Side-chain changes in a minibinder against a Clostridium transposase family protein

The site on this Clostridium transposase family protein posed a problem of mixed chemistry. Aliphatic and aromatic side chains were spread over helices, strands and loops, among polar groups that are costly to bury without a partner. An 86-residue helical minibinder had to accommodate both. All structures and outcomes here were computed predictions, and none was measured experimentally.

Target sequence: MPLDFNFIENLIGLQDIKVRSLNVNNGVVEIYAESKTHSAICPKCNKTTYKVHDHREQSYEHLPIWNKVTIIHLKICRYVCECDLNHPFDETFCFIRKYQPHTIPFEKFVFKLTCKKHYKECG

Starting binder: GEPIDLSPFTSPELRIPMKQFLILAFIEAEKLEKVGGSSEEFLRFLDEMRREASGKMREFVELFRREYERDGNPFEVLERFYEAMQ

Computed backbone of the complex, before any changes:
Amino acid sequence: MPLDFNFIENLIGLQDIKVRSLNVNNGVVEIYAESKTHSAICPKCNKTTYKVHDHREQSYEHLPIWNKVTIIHLKICRYVCECDLNHPFDETFCFIRKYQPHTIPFEKFVFKLTCKKHYKECG
Amino acid sequence: GEPIDLSPFTSPELRIPMKQFLILAFIEAEKLEKVGGSSEEFLRFLDEMRREASGKMREFVELFRREYERDGNPFEVLERFYEAMQ
Repeated sequence: MPLDFNFIENLIGLQDIKVRSLNVNNGVVEIYAESKTHSAICPKCNKTTYKVHDHREQSYEHLPIWNKVTIIHLKICRYVCECDLNHPFDETFCFIRKYQPHTIPFEKFVFKLTCKKHYKECG
Repeated sequence: GEPIDLSPFTSPELRIPMKQFLILAFIEAEKLEKVGGSSEEFLRFLDEMRREASGKMREFVELFRREYERDGNPFEVLERFYEAMQ
């Protein structure tokens, strides 16, 4: 049996996602992913909702695979709760920040690499 | 097939790049199968990966290439390597 998506999910190290597909285009690894749970906790009442209002795709640079730039194309759903049907809200993922085009692991990797360069000079 | 001997590749820092190579090889094998690609196209992919690798990783890619040359089926070779990595 060929490699399954669990192997890929473990390698990329992002919590609670399901990989839907992989591709390599012009030397860039592209990973299409979505939430495993297909649900969200309402920020107003803290109840779980499964009702999807809409969705969009957002792209984030993640840790490289084999020195290839790696992009996560993340499906992000907005959910609506019965407690407030007029105010849909975005699901959240622990590995990204609002308004940032990189995953948190990518940001930590870049910071770590920068610190190594400075320490080597001071060594 | 014969089990893959990974004894030369035990260093912890090799674990991630070895897995990364296998993922890329799987993606390429699937692409070529879908479009009816040839063995020569897969060998060119492996040669490119070998050129990008250095040290022990280059040896790992070379081992994969040798096993592919013996077997001829990239998915069978991938399965053997995946099992050896467990």

In the starting model, the binder's first helix lay across target residues including Phe7, Leu11, Ile65 and Trp66. Helices 2 and 3 also met Trp66, and helix 4 reached the target's N-terminal segment. Each mutation was made on the reference, meaning the best design up to that point.

Trial 1. F21R, in helix 1, ranked far worse than the starting design. Binder Phe21 had rested against target Trp66, and with arginine no reliable complex was predicted. Although arginine can stack on tryptophan, its charge probably suited this spot poorly.

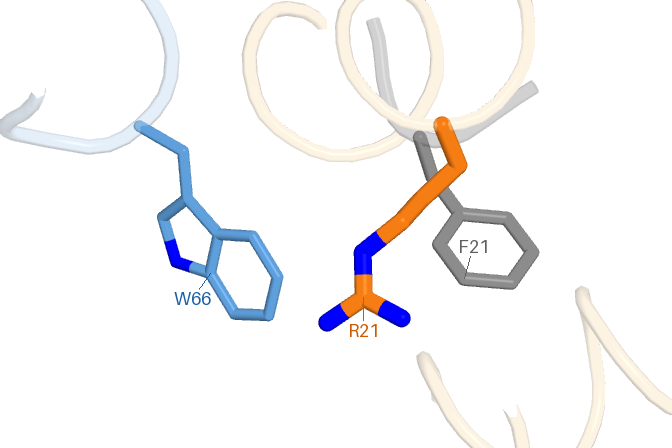
F21R beside target Trp66, with the old side chain in gray, the new one in orange and the target in blue. The close-ups each come from a single predicted structure, whose polar contacts are dashed; the text goes by what most predictions agree on, which may be fewer bonds.

Trial 2. Q20I, in helix 1, was predicted to impair binding severely. Binder Gln20 had touched target Leu11, Ile65 and Trp66 and hydrogen-bonded to the Trp66 backbone. The variant could not be placed with confidence, plausibly because an isoleucine side chain cannot supply that bond.

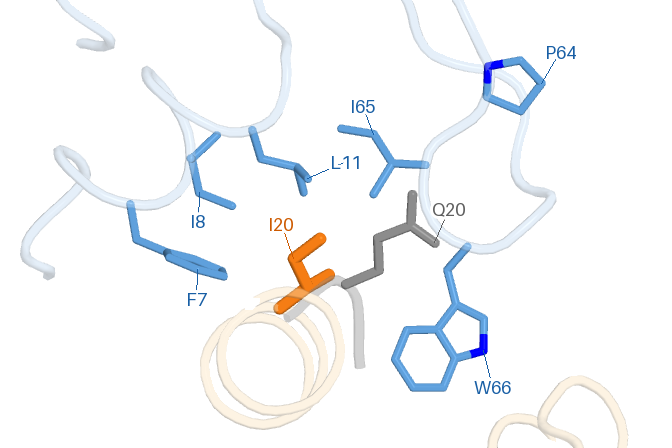
Q20I with target Phe7, Ile8, Leu11, Pro64, Ile65 and Trp66.

Trial 3. K19T, in helix 1, ranked about level with the reference and was not kept. Threonine lay against target Phe7 as binder Lys19 had, suggesting that this contact needed neither a long side chain nor a positive charge.

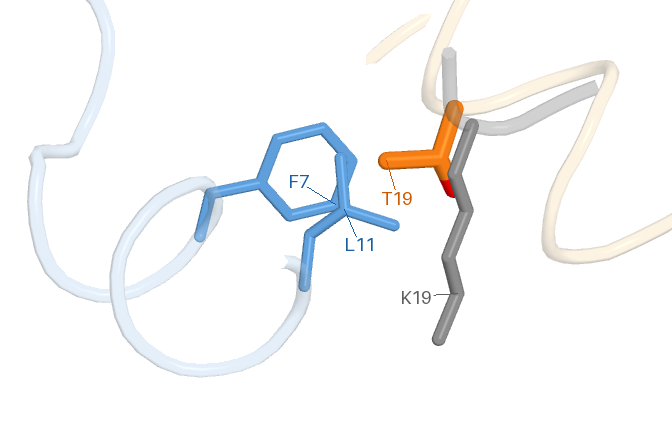
K19T with target Phe7 and Leu11.

Trial 4. For E52Y, in helix 2, the predicted effect was strongly negative. Binder Glu52 had formed a hydrogen bond with target Trp66, whereas the tyrosine variant had no dependable binding mode. A carboxylate is a good partner for an indole NH, and the bulky phenol may have broken the bond or crowded the tryptophan.

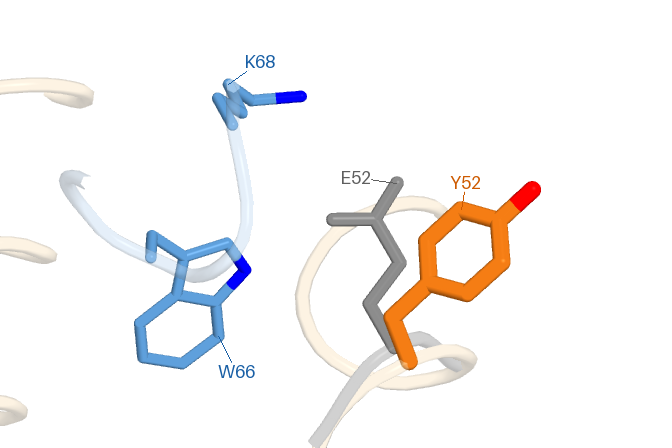
E52Y laid onto the earlier design's pose, with target Trp66 and Lys68.

Trial 5. K19M made no appreciable difference to the ranking, so the reference stood. Methionine preserved the helix 1 contact with target Phe7, but replacing lysine with a more hydrophobic side chain brought no evident reward.

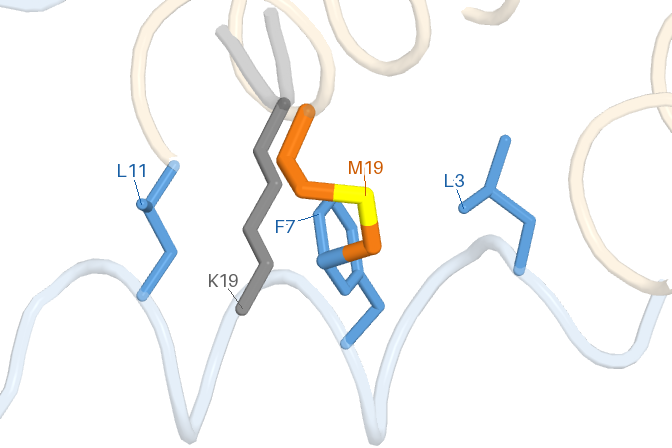
K19M with target Leu3, Phe7 and Leu11.

Trial 6. F21M performed much like the reference in silico and was set aside. Methionine took over the packing against target Trp66, while binder Glu79 lost its hydrogen bond and packing with target Met1. Read with the arginine result, this suggested that position 21 needed a nonpolar side chain, though not necessarily a ring.

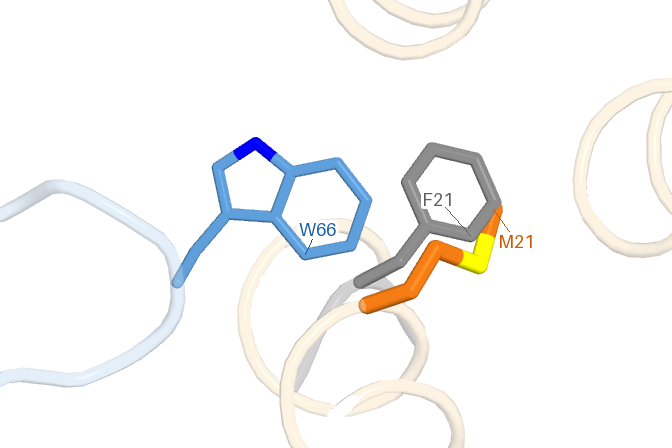
F21M next to target Trp66.

Trial 7. L24M, in helix 1, was predicted to improve binding and became the reference. Binder Leu24 had contacted target Ile65, Trp66 and Lys68; methionine kept these and also reached the target's strand residues Val24 and Val29. Its longer, unbranched chain apparently bridged loop and strands better. Elsewhere, binder Phe26 gained target Leu22 and binder Phe75 gained target Met1, although binder Glu79 lost its hydrogen bond to the Met1 backbone.

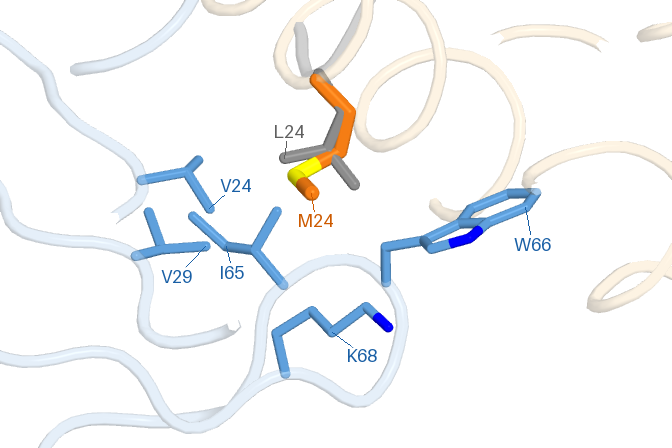
L24M with target Val24, Val29, Ile65, Trp66 and Lys68.

Trial 8. F26A, in helix 1, was about equal by the score to the Met24 reference and was not retained. Binder Phe26 had covered target Leu3, Phe5 and Leu22. Alanine only grazed Leu3, and binder Tyr82 lost its own contact with that residue. The contacts did not explain why giving up so much packing cost so little.

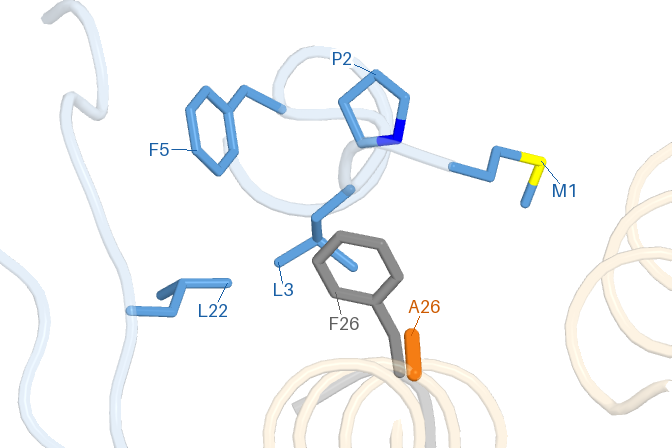
F26A with target Met1, Pro2, Leu3, Phe5 and Leu22.

Trial 9. The predicted effect of K19Q was neutral, and lysine stayed. In this reference, binder Lys19 touched target Phe7 and Leu11, while glutamine touched only Leu11. Once again, the position seemed indifferent to losing its charge.

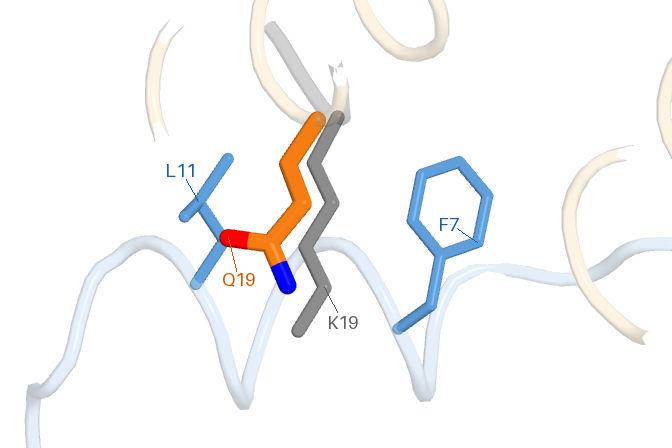
K19Q near target Phe7 and Leu11.

Trial 10. M24E underperformed the reference by a wide margin in silico. Binder Met24 had sat among target Val24, Val29, Ile65, Trp66 and Lys68, and glutamate left no credible complex. The cost of burying a carboxylate among mostly nonpolar groups probably outweighed any attraction to Lys68.

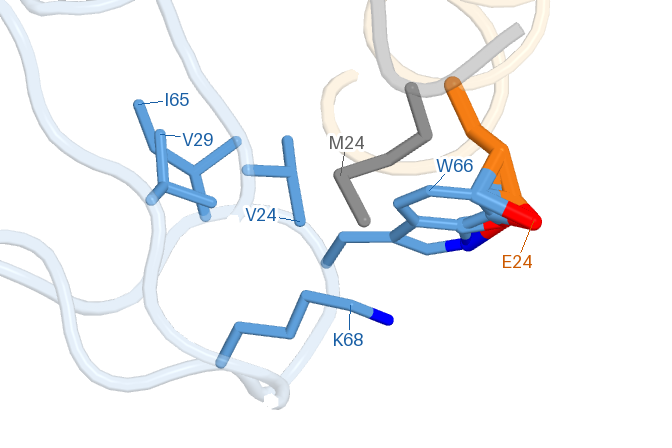
M24E with target Val24, Val29, Ile65, Trp66 and Lys68.

Trial 11. L22K, in helix 1, was far inferior by the score. The binder's Leu22 had leaned on target Phe7, and the lysine variant could not be positioned reliably. A charge may have been unwelcome beside that ring, or may have disturbed packing among the binder's own helices.

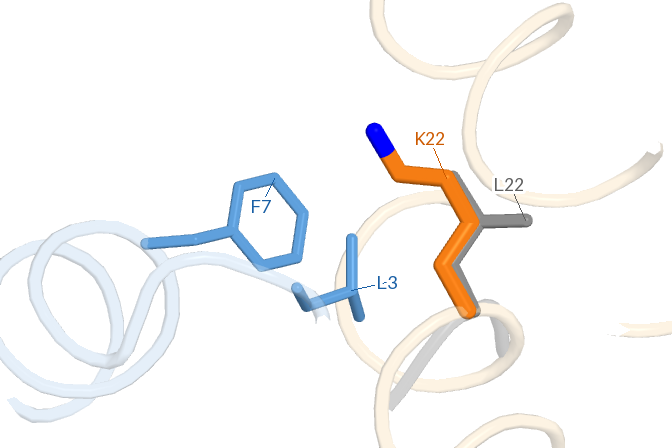
L22K laid onto the earlier design's pose, with target Leu3 and Phe7.

Trial 12. F26Y left the ranking essentially unchanged and was not adopted. Tyrosine kept the contacts with target Leu3 and Leu22 but not Phe5, and binder Phe75 parted from target Met1. As with alanine, position 26 appeared tolerant in this background.

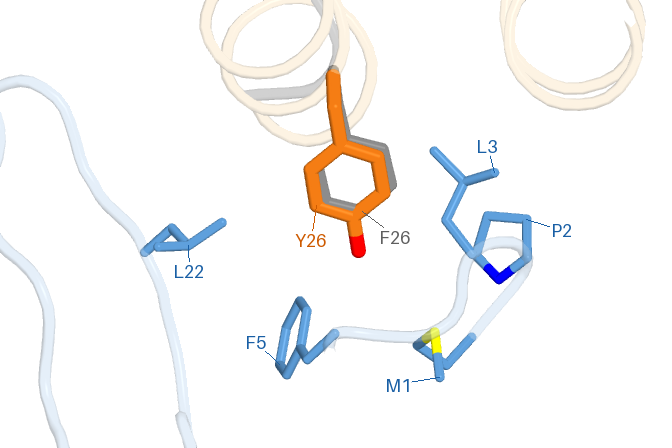
F26Y with target Met1, Pro2, Leu3, Phe5 and Leu22.

Trial 13. L78M, in helix 4, outperformed the reference in silico and was carried forward with L24M. Binder Leu78 had made no consistent target contact, and methionine only brushed target Leu3 and Phe7. The larger changes came in helix 1. Binder Phe26 gained target Phe7 and Ile8, binder Ile23 exchanged those residues for target Ile65, and binder Lys19 lost Phe7. The benefit may therefore have been indirect, arising from a shift in how that helix sat on the target.

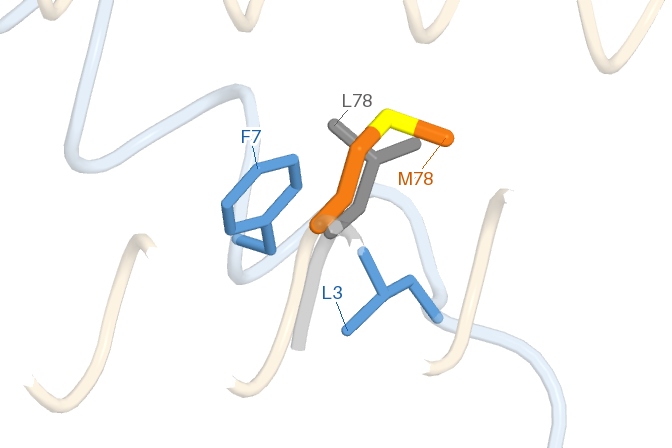
L78M with target Leu3 and Phe7, the old binder laid onto the new pose.

Trial 14. M24E, now in the Met78 background, again ranked far worse. Binder Met24 had been nestled against target Val29, Ile65, Trp66 and Lys68, and no trustworthy arrangement emerged with glutamate. The repeat strengthened the inference that this patch disfavored a buried acid.

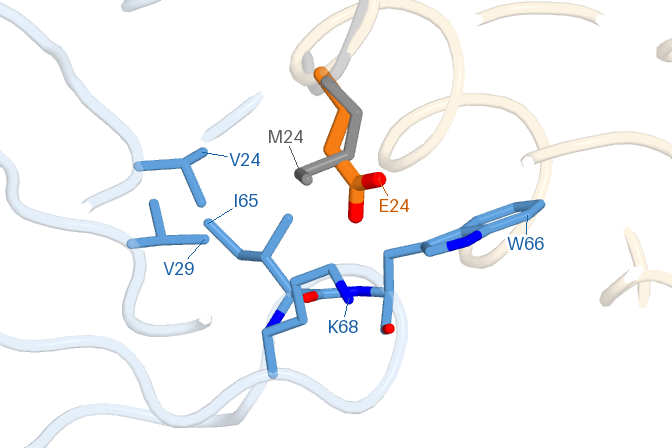
M24E laid onto the earlier design's pose, with target Val24, Val29, Ile65, Trp66 and Lys68.

Trial 15. F75E, in helix 4, was predicted to leave binding about the same, and the reference held. Binder Phe75 had made only glancing contact with target Pro2 and Leu3. Glutamate packed against both, while binder Glu52 lost a salt bridge to target Lys68. These changes may have offset each other, or each may have mattered little.

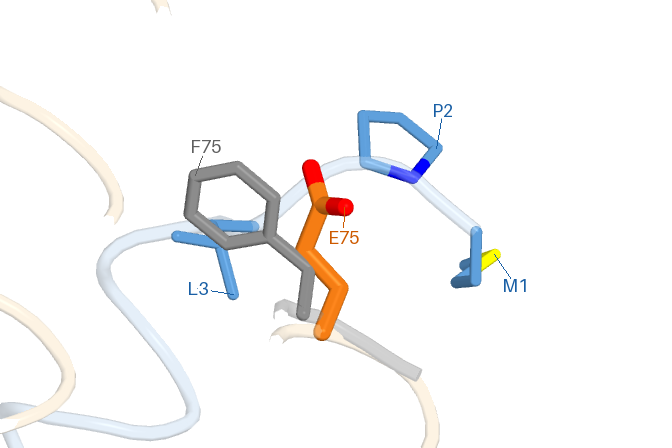
F75E with target Met1, Pro2 and Leu3.

Trial 16. Q20D ranked better and became the reference. Binder Gln20 had hydrogen-bonded to the backbone of target Pro64 and Trp66 while contacting Ile65 and Trp66. Aspartate kept the packing and the Trp66 bond but lost the Pro64 bond, so the contacts alone did not explain the gain. A short carboxylate may have been a better acceptor for the backbone NH, a reading consistent with the poor result for isoleucine.

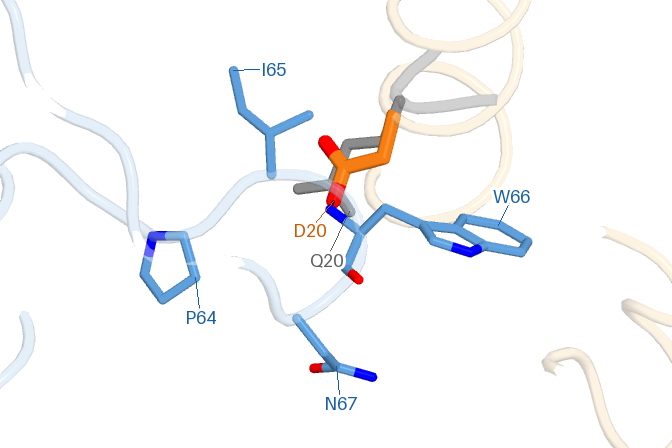
Q20D with target Pro64, Ile65, Trp66 and Asn67.

The best design overall combined Q20D, L24M and L78M. It ranked far better than the start, and its interface was predicted with confidence.

Final binder: GEPIDLSPFTSPELRIPMKDFLIMAFIEAEKLEKVGGSSEEFLRFLDEMRREASGKMREFVELFRREYERDGNPFEVMERFYEAMQ

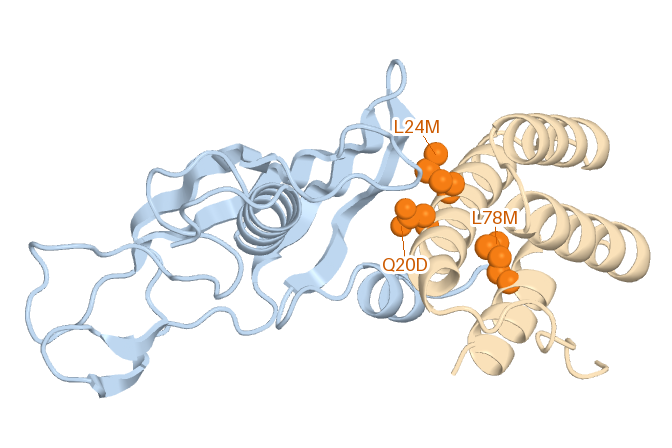
The whole final complex, with the target in pale blue, the binder in pale orange and the side chains that differ from the start as orange spheres.

The predictions favored a binder that surrounded target Trp66 with nonpolar side chains while satisfying its polar groups. Binder Phe21, Met24, Met49, Ala53 and Met57 supplied packing, Asp20 bonded to the tryptophan's backbone, and Glu52 both hydrogen-bonded to it and paired with target Lys68. Position 20 did best with a short hydrogen-bond acceptor, position 21 with phenylalanine or methionine, and position 24 with a flexible methionine reaching toward the target's strands.

Across the rest of the site, binder Ile23, Phe26, Ile27 and Tyr82 covered the hydrophobic surface around target Phe7, Leu11 and Leu22, although of these only Phe26 was varied. Methionine was preferred to leucine at binder position 78 despite little direct contact. Positions 19, 26 and 75 tolerated the replacements tried, with the caveat that position 26 was tested before L78M changed its partners. The predictions argued against arginine at 21, lysine at 22 and glutamate at 24, each a charge in place of a hydrophobic contact, and against trading the hydrogen-bonding side chains at 20 and 52 for isoleucine and tyrosine, respectively.